# Design review: a minibinder for phosphoribosyl-AMP cyclohydrolase

Target, phosphoribosyl-AMP cyclohydrolase: MFCNLSPMIDFDALKSEKGLILAVVQDQLSREVLMCAYMNREALEKTVETGITHFWSRSRQQLWKKGETSGHVQKVKEIRVDCDMDSLLLLVEQVGGACHMGYRSCFYRNLEGEVVGEKVFEPDEVYKS

Starting binder: GKEFERLTKRKVKEFKKELKKLGVTVDDKDLKRSVRRFVAESWKNGNKKAHFGYFLDYYMKHP

Backbone model:
């Protein structure tokens, strides 16, 4: 478990670009890819410290705790580093859904624009799950 | 429509207050644009209430 552990690979060991590294988030049981977002040093350190995913919002230039207001947090089970050390794979337990529109995965539409993802909650019916 | 515009204006005020409570820095023009898109997308998906609980992740992830 991530609580109370200092990782052997810290942010300085990663090949970040402009202080950012791509994080791919995957359901630890189903292995469904849930979303992608960027992390800076603070986001990775908070993620390791708390066991809940935090990202860096490029558009808002701010730290972002995933699910802070919805309750749809991502509980980290393992963090893997790719062979080039320039991206992360986060295996998580996803509470509710990763997508604000009610889908389990943010990858819910194909290139034809068709909805192919599973809808797991209705935003109007539940403020938080 | 008039209902959409009224809701959007109400949500901009509401969401600005909620973001300030969380210590999130906002630009008024950027927030208005982001809320308008969030409300429009919510309506297209049958979600007329456009709750703040689901806005924060959207706001942080989207330009």
């Amino acid at each position: 478990m991530f609580c109370n552990l200092s990782p052997m690979i810290d942010f300085d060991a990663l090949k970040s670009e402009k202080g950012l590294i791509l994080a791919v988030v995957q359901d630890q049981l189903s292995r469904e890819v849930l979303m992608c977002a960027y992390m800076n040093r603070e986001a990775l350190e908070k993620t390791v410290e708390t066991g809940i995913t935090h990202f860096w919002s490029r558009s808002r230039q701010q730290l972002w705790k995933k699910g802070e207001t919805s309750g749809h947090v991502q509980k980290v089970k393992e963090i893997r580093v790719d062979c080039d050390m320039d991206s992360l794979l986060l295996l998580v337990e996803q509470v509710g859904g990763a997508c604000h529109m009610g889908y389990r995965s943010c990858f819910y539409r194909n290139l034809e624009g068709e909805v192919v993802g599973e809808k797991v909650f209705e935003p109007d019916e539940v403020y938080k799950s | 429509g008039k209902e959409f515009e009224r809701l959007t204006k109400r949500k901009v005020k509401e969401f600005k207050k909620e973001l300030k409570k969380l210590g999130v820095t906002v630009d008024d023009k950027d927030l208005k644009r982001s809320v308008r898109r969030f409300v429009a997308e919510s309506w297209k998906n049958g979600n007329k209430k456009a709750h703040f609980g689901y806005f924060l992740d959207y706001y942080m992830k989207h330009p």

All structures and binding effects here are computed estimates that only experiments could confirm.

## The binder loop beside target Q62 and E68

Step 1 makes V24→Y, and the variant's predicted binding outperforms that of the starting design. Valine in this binder loop only grazes target Q62, whereas tyrosine lies against it and hydrogen-bonds to target E68. Binder L56 also meets E68, although a backbone bond from binder H62 to target S59 is lost. The longer reach and polar tip of tyrosine probably account for the gain. This variant becomes the working design.

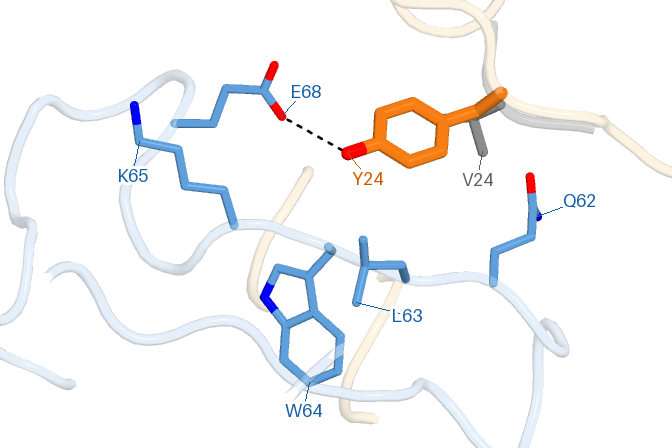
V24→Y beside target Q62, W64 and E68, with the old side chain gray, the new one orange and target residues blue. Each close-up shows one of several predicted models, with close polar atoms joined by dashes; the text follows the consensus of the predictions, so the two can differ.

## Around target H100 and the C-terminal loop

In step 2, taking on F38→Y/H51→P/G53→A improves modelled binding. Loop residue P51 rests against target Y127, where histidine only skimmed P123 and D124. Position 38 in helix 2 stays against target H100, and position 53 in helix 3 keeps its backbone bonds to target T69 and S70. Proline and alanine both restrict the backbone and may steady the start of helix 3, but no single edit can be credited. All three carry forward.

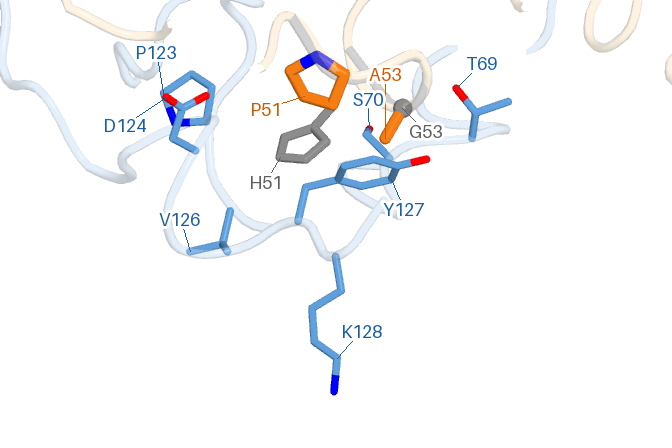
G53→A and H51→P near target T69, S70, P123 and Y127.

For step 3, E41→L/Y58→S/M60→H, the prediction is much weaker binding than the working design's. Leucine in helix 2 still touches target M101 but cannot make glutamate's hydrogen bond to H100. In helix 3, S58 still reaches target H100 and H60 adds bonds to target S57 and S59, while binder Y24 and T25 lose their bonds to the target. The new polar contacts apparently do not make up for what is removed, and the edits are dropped.

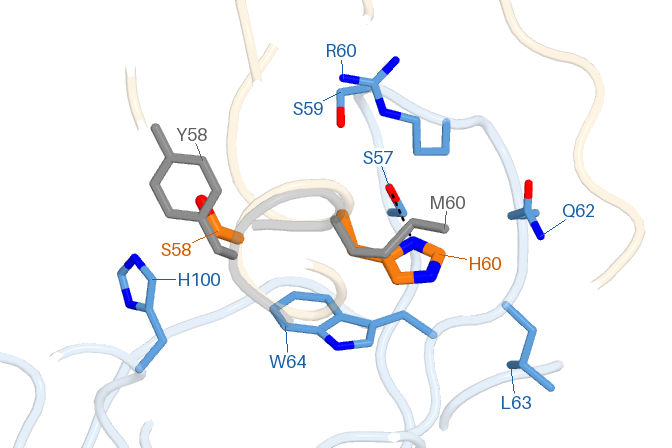
M60→H and Y58→S among target S57, R60, W64 and H100.

Step 4 tries P51→A, whose computed binding parallels the working design's. Alanine meets target Y127 as proline does, which suggests that the proline ring is not essential here. P51 stays.

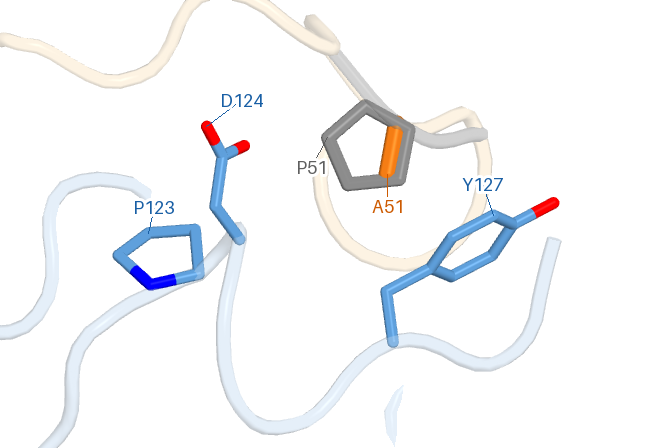
P51→A beside target P123, D124 and Y127.

Were the binder to adopt step 5's Y24→E/Y38→H/E41→M, the expected result would be a large loss of binding. The variant cannot be placed reliably on the target, so its contacts are unknown. Glutamate at 24 could repel target E68, the tyrosine's former partner, and the other edits alter both helix 2 contacts with target H100. None is kept.

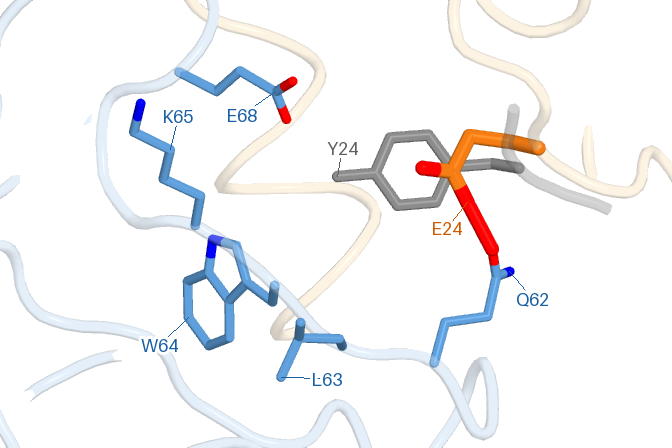
Y24→E with target Q62, W64 and E68.

## Helix 3 against target R60

Step 6 is Y59→F, and predicted binding is essentially unchanged. Either ring lies against target R60, and the hydrogen bond to that residue comes from the binder backbone, so the hydroxyl appears dispensable. Binder T25 loses a side-chain bond to target Q62 at no evident cost. The working design retains Y59.

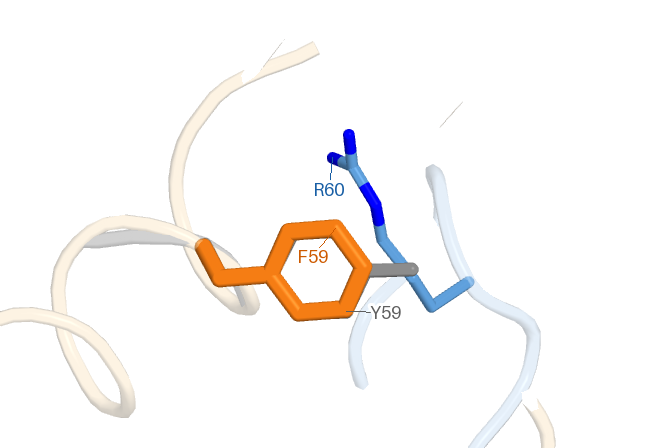
Y59→F next to target R60.

Step 7's Y59→W variant roughly matches the working design in modelled binding. Tryptophan keeps the same contacts with target R60, and the same T25 bond disappears. The position seems to accept different aromatic rings without rewarding extra size, so tyrosine remains.

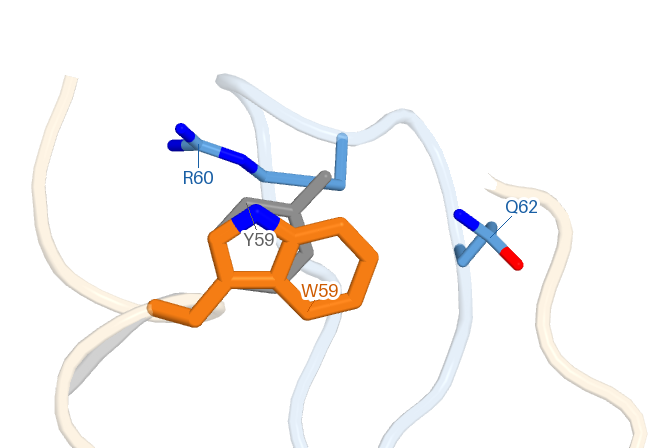
Y59→W next to target R60 and Q62.

## Helix 2 and its adjoining loop at target M101

With N45→F in step 8, no real change in binding is expected. Asparagine in helix 2 touches target M101, and phenylalanine extends that contact to Y103 and Y108. Nearby, binder K49 gains a bond to the backbone of target D124 as binder N47 loses touch with it. Covering more surface does not by itself improve the prediction, and the edit is left out.

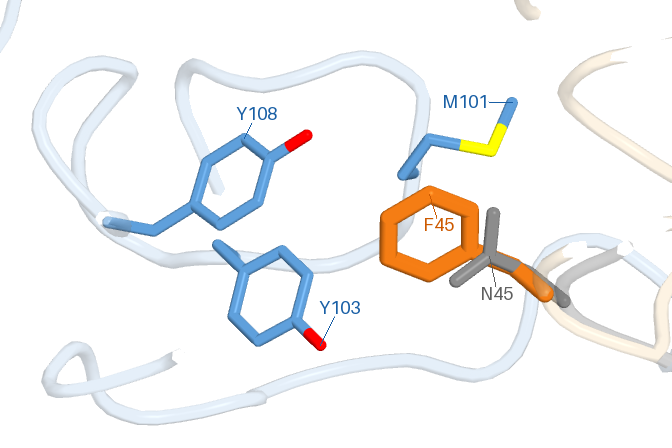
N45→F with target M101, Y103 and Y108.

Step 9 combines T25→K/S42→L/N47→Y, and the computed verdict is improved binding. Serine at 42 hardly reaches target M101, whereas leucine sits against both M101 and P123. Tyrosine at 47 keeps asparagine's contacts with target P123 and D124, adds M101, and hydrogen-bonds to K119 and E122. Binder K25 retains the backbone bond to target Q62, and binder P51 and A53 now meet target V126.

A plausible reading is that the larger side chains cover a nonpolar patch between two target loops, with tyrosine also serving the charged residues nearby. All three edits enter the working design.

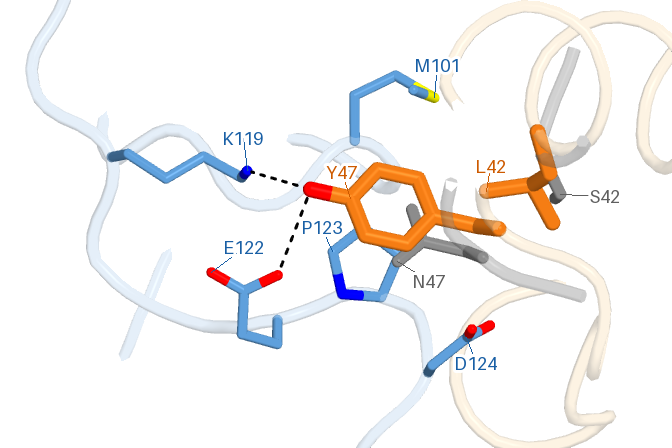
N47→Y and S42→L among target M101, K119, E122, P123 and D124.

The step 10 variant, E41→W/L56→N/P63→F, falls far short of the working design in predicted binding. For all its size, W41 only brushes target M101, and the bond to H100 is gone. N56 in helix 3 keeps target T69 but loses E68, while the binder's terminal residue makes little contact in either form. The losses at 41 and 56 are the likelier causes, and the set is discarded.

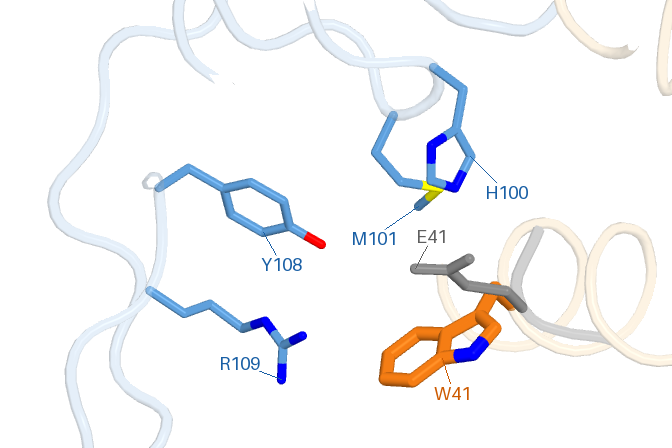
E41→W near target H100, M101, Y108 and R109.

Applying L42→S/Y47→N/P51→H in step 11 lowers modelled binding. Each edit restores a starting residue. S42 and H51 make only glancing contact, and N47 retains target P123 alone, without the bonds to K119 and E122. Binder Y54 also loses its hold on target E125. This supports the value of L42, Y47 and P51 as a group, and they stay.

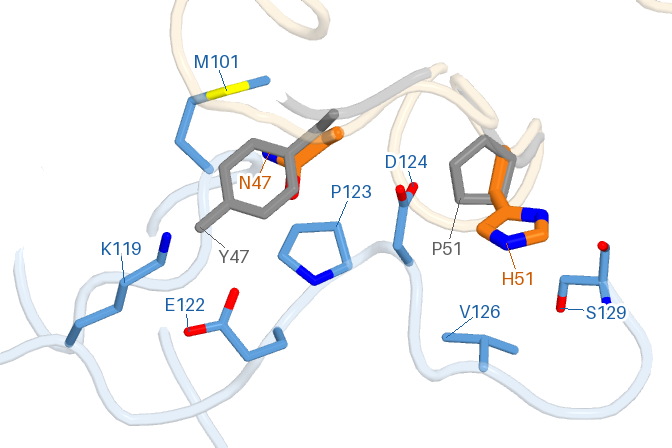
Y47→N and P51→H with target M101, K119, E122, P123 and V126.

## Helix 3 at target W64 to S70

Step 12 makes the single edit D57→A, and predicted binding is greatly weakened. Aspartate forms a salt bridge with target K66 and hydrogen bonds to W64 and the backbone of G67, a cluster of donors well suited to a carboxylate. Alanine has no lasting contact with the target. Binder K48 and K49 also lose their backbone bonds to target D124, suggesting that D57 helps seat more than its own helix. Aspartate is retained.

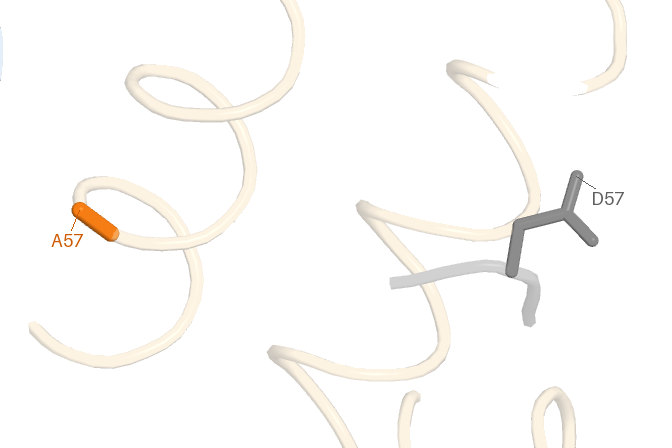
D57→A, with the old binder laid onto the new pose and no target residue near enough to draw.

In step 13, the E41→L/Y47→H/Y54→F variant is predicted to underperform the working design. L41 touches target H100 without bonding to it. H47 loses target M101 and the bonds to K119 and E122. F54 stays among target S70, F121, P123 and V126 but lacks the hydroxyl that bonds to the E125 backbone. Much of the packing survives, which points to the missing hydrogen bonds, though their shares cannot be separated. The edits are not adopted.

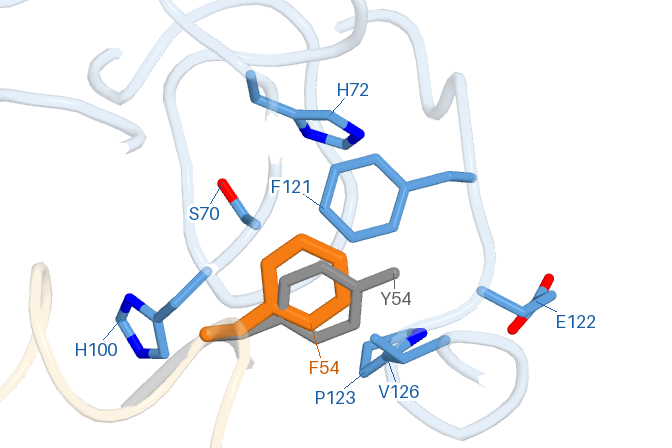
Y54→F among target S70, H72, F121, P123 and V126.

## The flanks at target R60 and H100

Were the binder to take Y24→N/R33→F/E41→R, as in step 14, computed binding would decline. N24 bonds to target Q62 instead of E68. F33 in helix 2 removes a positive charge close to target R60 but finds no stable contact of its own. R41 keeps target M101 and loses the H100 bond. Any relief of repulsion seems to be outweighed, and the working design stands.

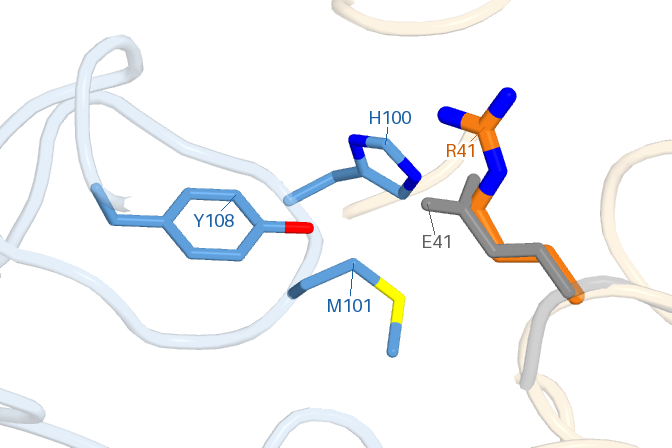
E41→R beside target H100, M101 and Y108.

For step 15, A50→G/Y59→D/K61→V, the prediction is far weaker binding, and no dependable bound structure emerges. The edits remove the ring lying against target R60 and shorten the side chain that reaches target M35 and W64, while glycine may loosen the binder loop. An acidic residue near R60 might look attractive, but it does not rescue this combination, which is dropped.

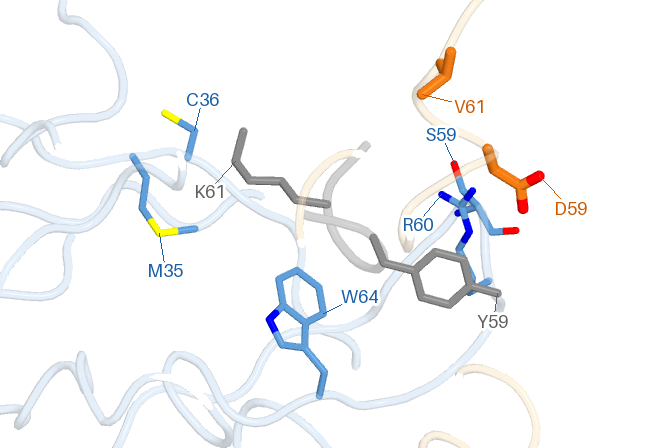
Y59→D and K61→V laid onto the earlier design's pose, near target M35, R60 and W64.

Step 16's Y58→F variant is on a par with the working design in expected binding. Both rings rest against target H100, so this hydroxyl seems to add little. Y58 stays.

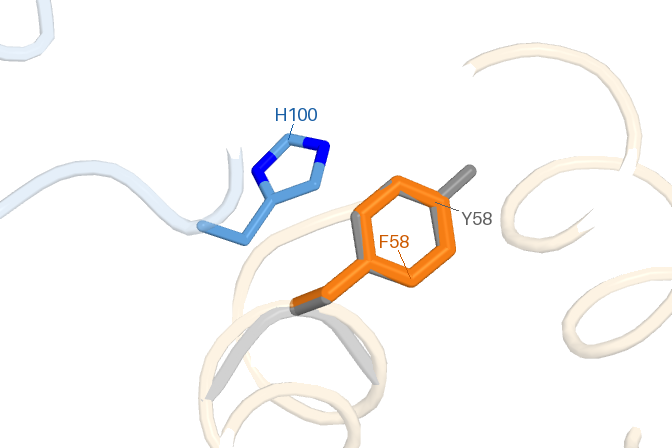
Y58→F beside target H100.

## The binder's C-terminal end near target W64 and S59

Introducing E41→D/D57→S/K61→L in step 17 brings a large predicted loss of binding. With no trustworthy placement of the variant, only the old contacts offer clues. Serine cannot form the salt bridge to target K66, aspartate at 41 may be too short to reach target H100, and branched leucine may fit target M35 and W64 less well than lysine. Nothing carries forward.

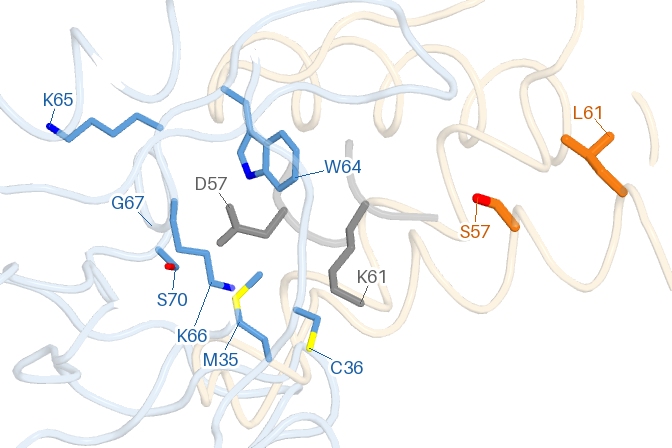
D57→S and K61→L laid onto the earlier design's pose, with target M35, W64, K66 and G67.

Step 18 is D57→E/K61→I/P63→M, and modelled binding is sharply reduced, again with the bound arrangement uncertain. Glutamate preserves the charge at 57, but its extra carbon could misalign the bonds to target W64, K66 and G67. The loss of binder K61 could equally be responsible, so the need for aspartate's exact length is unproven. The set is rejected.

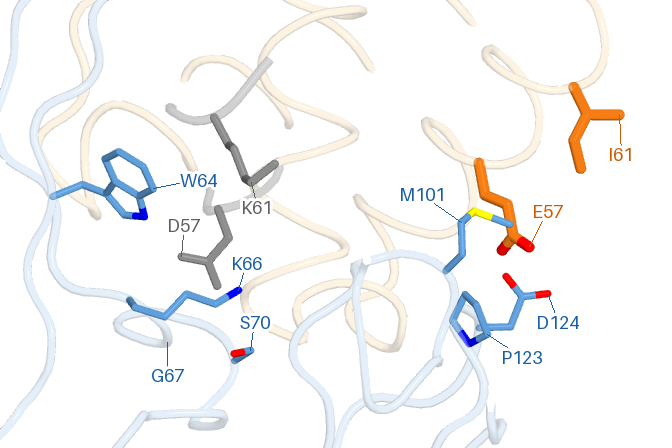
D57→E and K61→I laid onto the earlier design's pose, with target W64, K66, G67 and S70.

In step 19, the P63→H variant's predicted binding parallels the working design's. Proline scarcely meets target S59 and R60, whereas histidine hydrogen-bonds to S59, and binder S34 regains a bond to target R60. These added contacts do not explain the flat result, though a bond at a mobile chain end may be worth little. P63 remains.

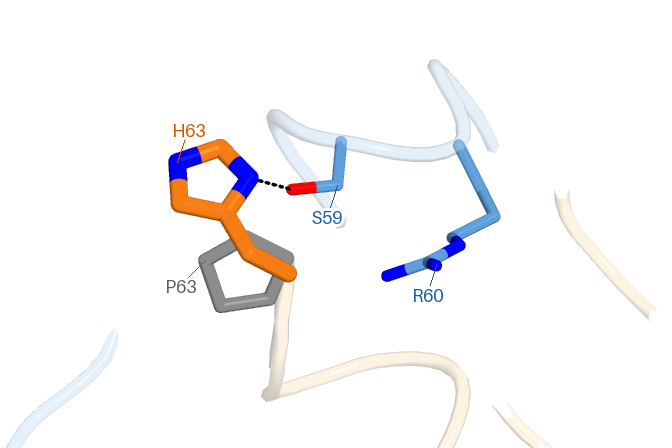
P63→H beside target S59 and R60.

## The whole interface

The best design overall is the working design from step 9, carrying V24→Y/T25→K/F38→Y/S42→L/N47→Y/H51→P/G53→A. It is predicted to bind far better than the start, and its interface is modelled with confidence.

Final binder: GKEFERLTKRKVKEFKKELKKLGYKVDDKDLKRSVRRYVAELWKNGYKKAPFAYFLDYYMKHP

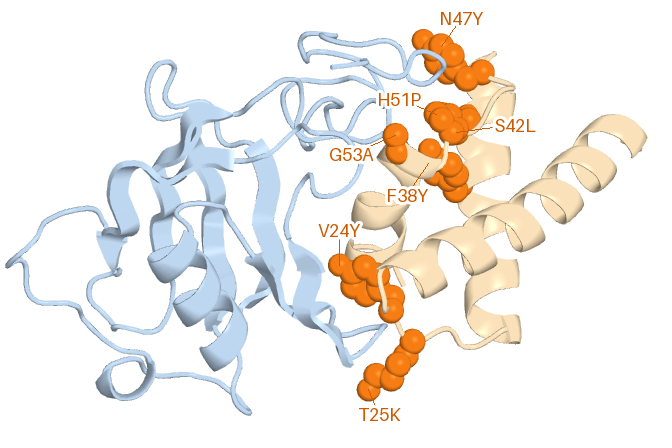
The final complex, with the target pale blue, the binder pale orange and side chains that differ from the start as orange spheres.

The predictions most clearly favor aspartate at binder position 57, facing target W64, K66 and G67. It is the only residue whose replacement alone causes a large computed loss. They also favor keeping E41 for its bond to target H100, and K61 for its reach across target M35 and W64. Every variant that alters either fares worse, though always alongside other edits.

Around target M101 and the loop from K119 to V126, the models prefer nonpolar cover combined with well-placed hydrogen bonds: leucine at binder position 42, tyrosines at 47 and 54, and compact residues at 51 and 53, with the backbone at 53 bonded to target T69 and S70. Tyrosine at binder position 24, reaching target E68, is the one gain shown by a single edit.

Binder positions 58 and 59 tolerate the aromatic swaps tried, while extra contacts from 45 and 63 bring no predicted benefit. The predictions argue against disturbing D57 and, less certainly, against removing the rings at 58 and 59, putting branched side chains at 61, or giving up the hydrogen bonds at 41, 47 and 54 for packing alone.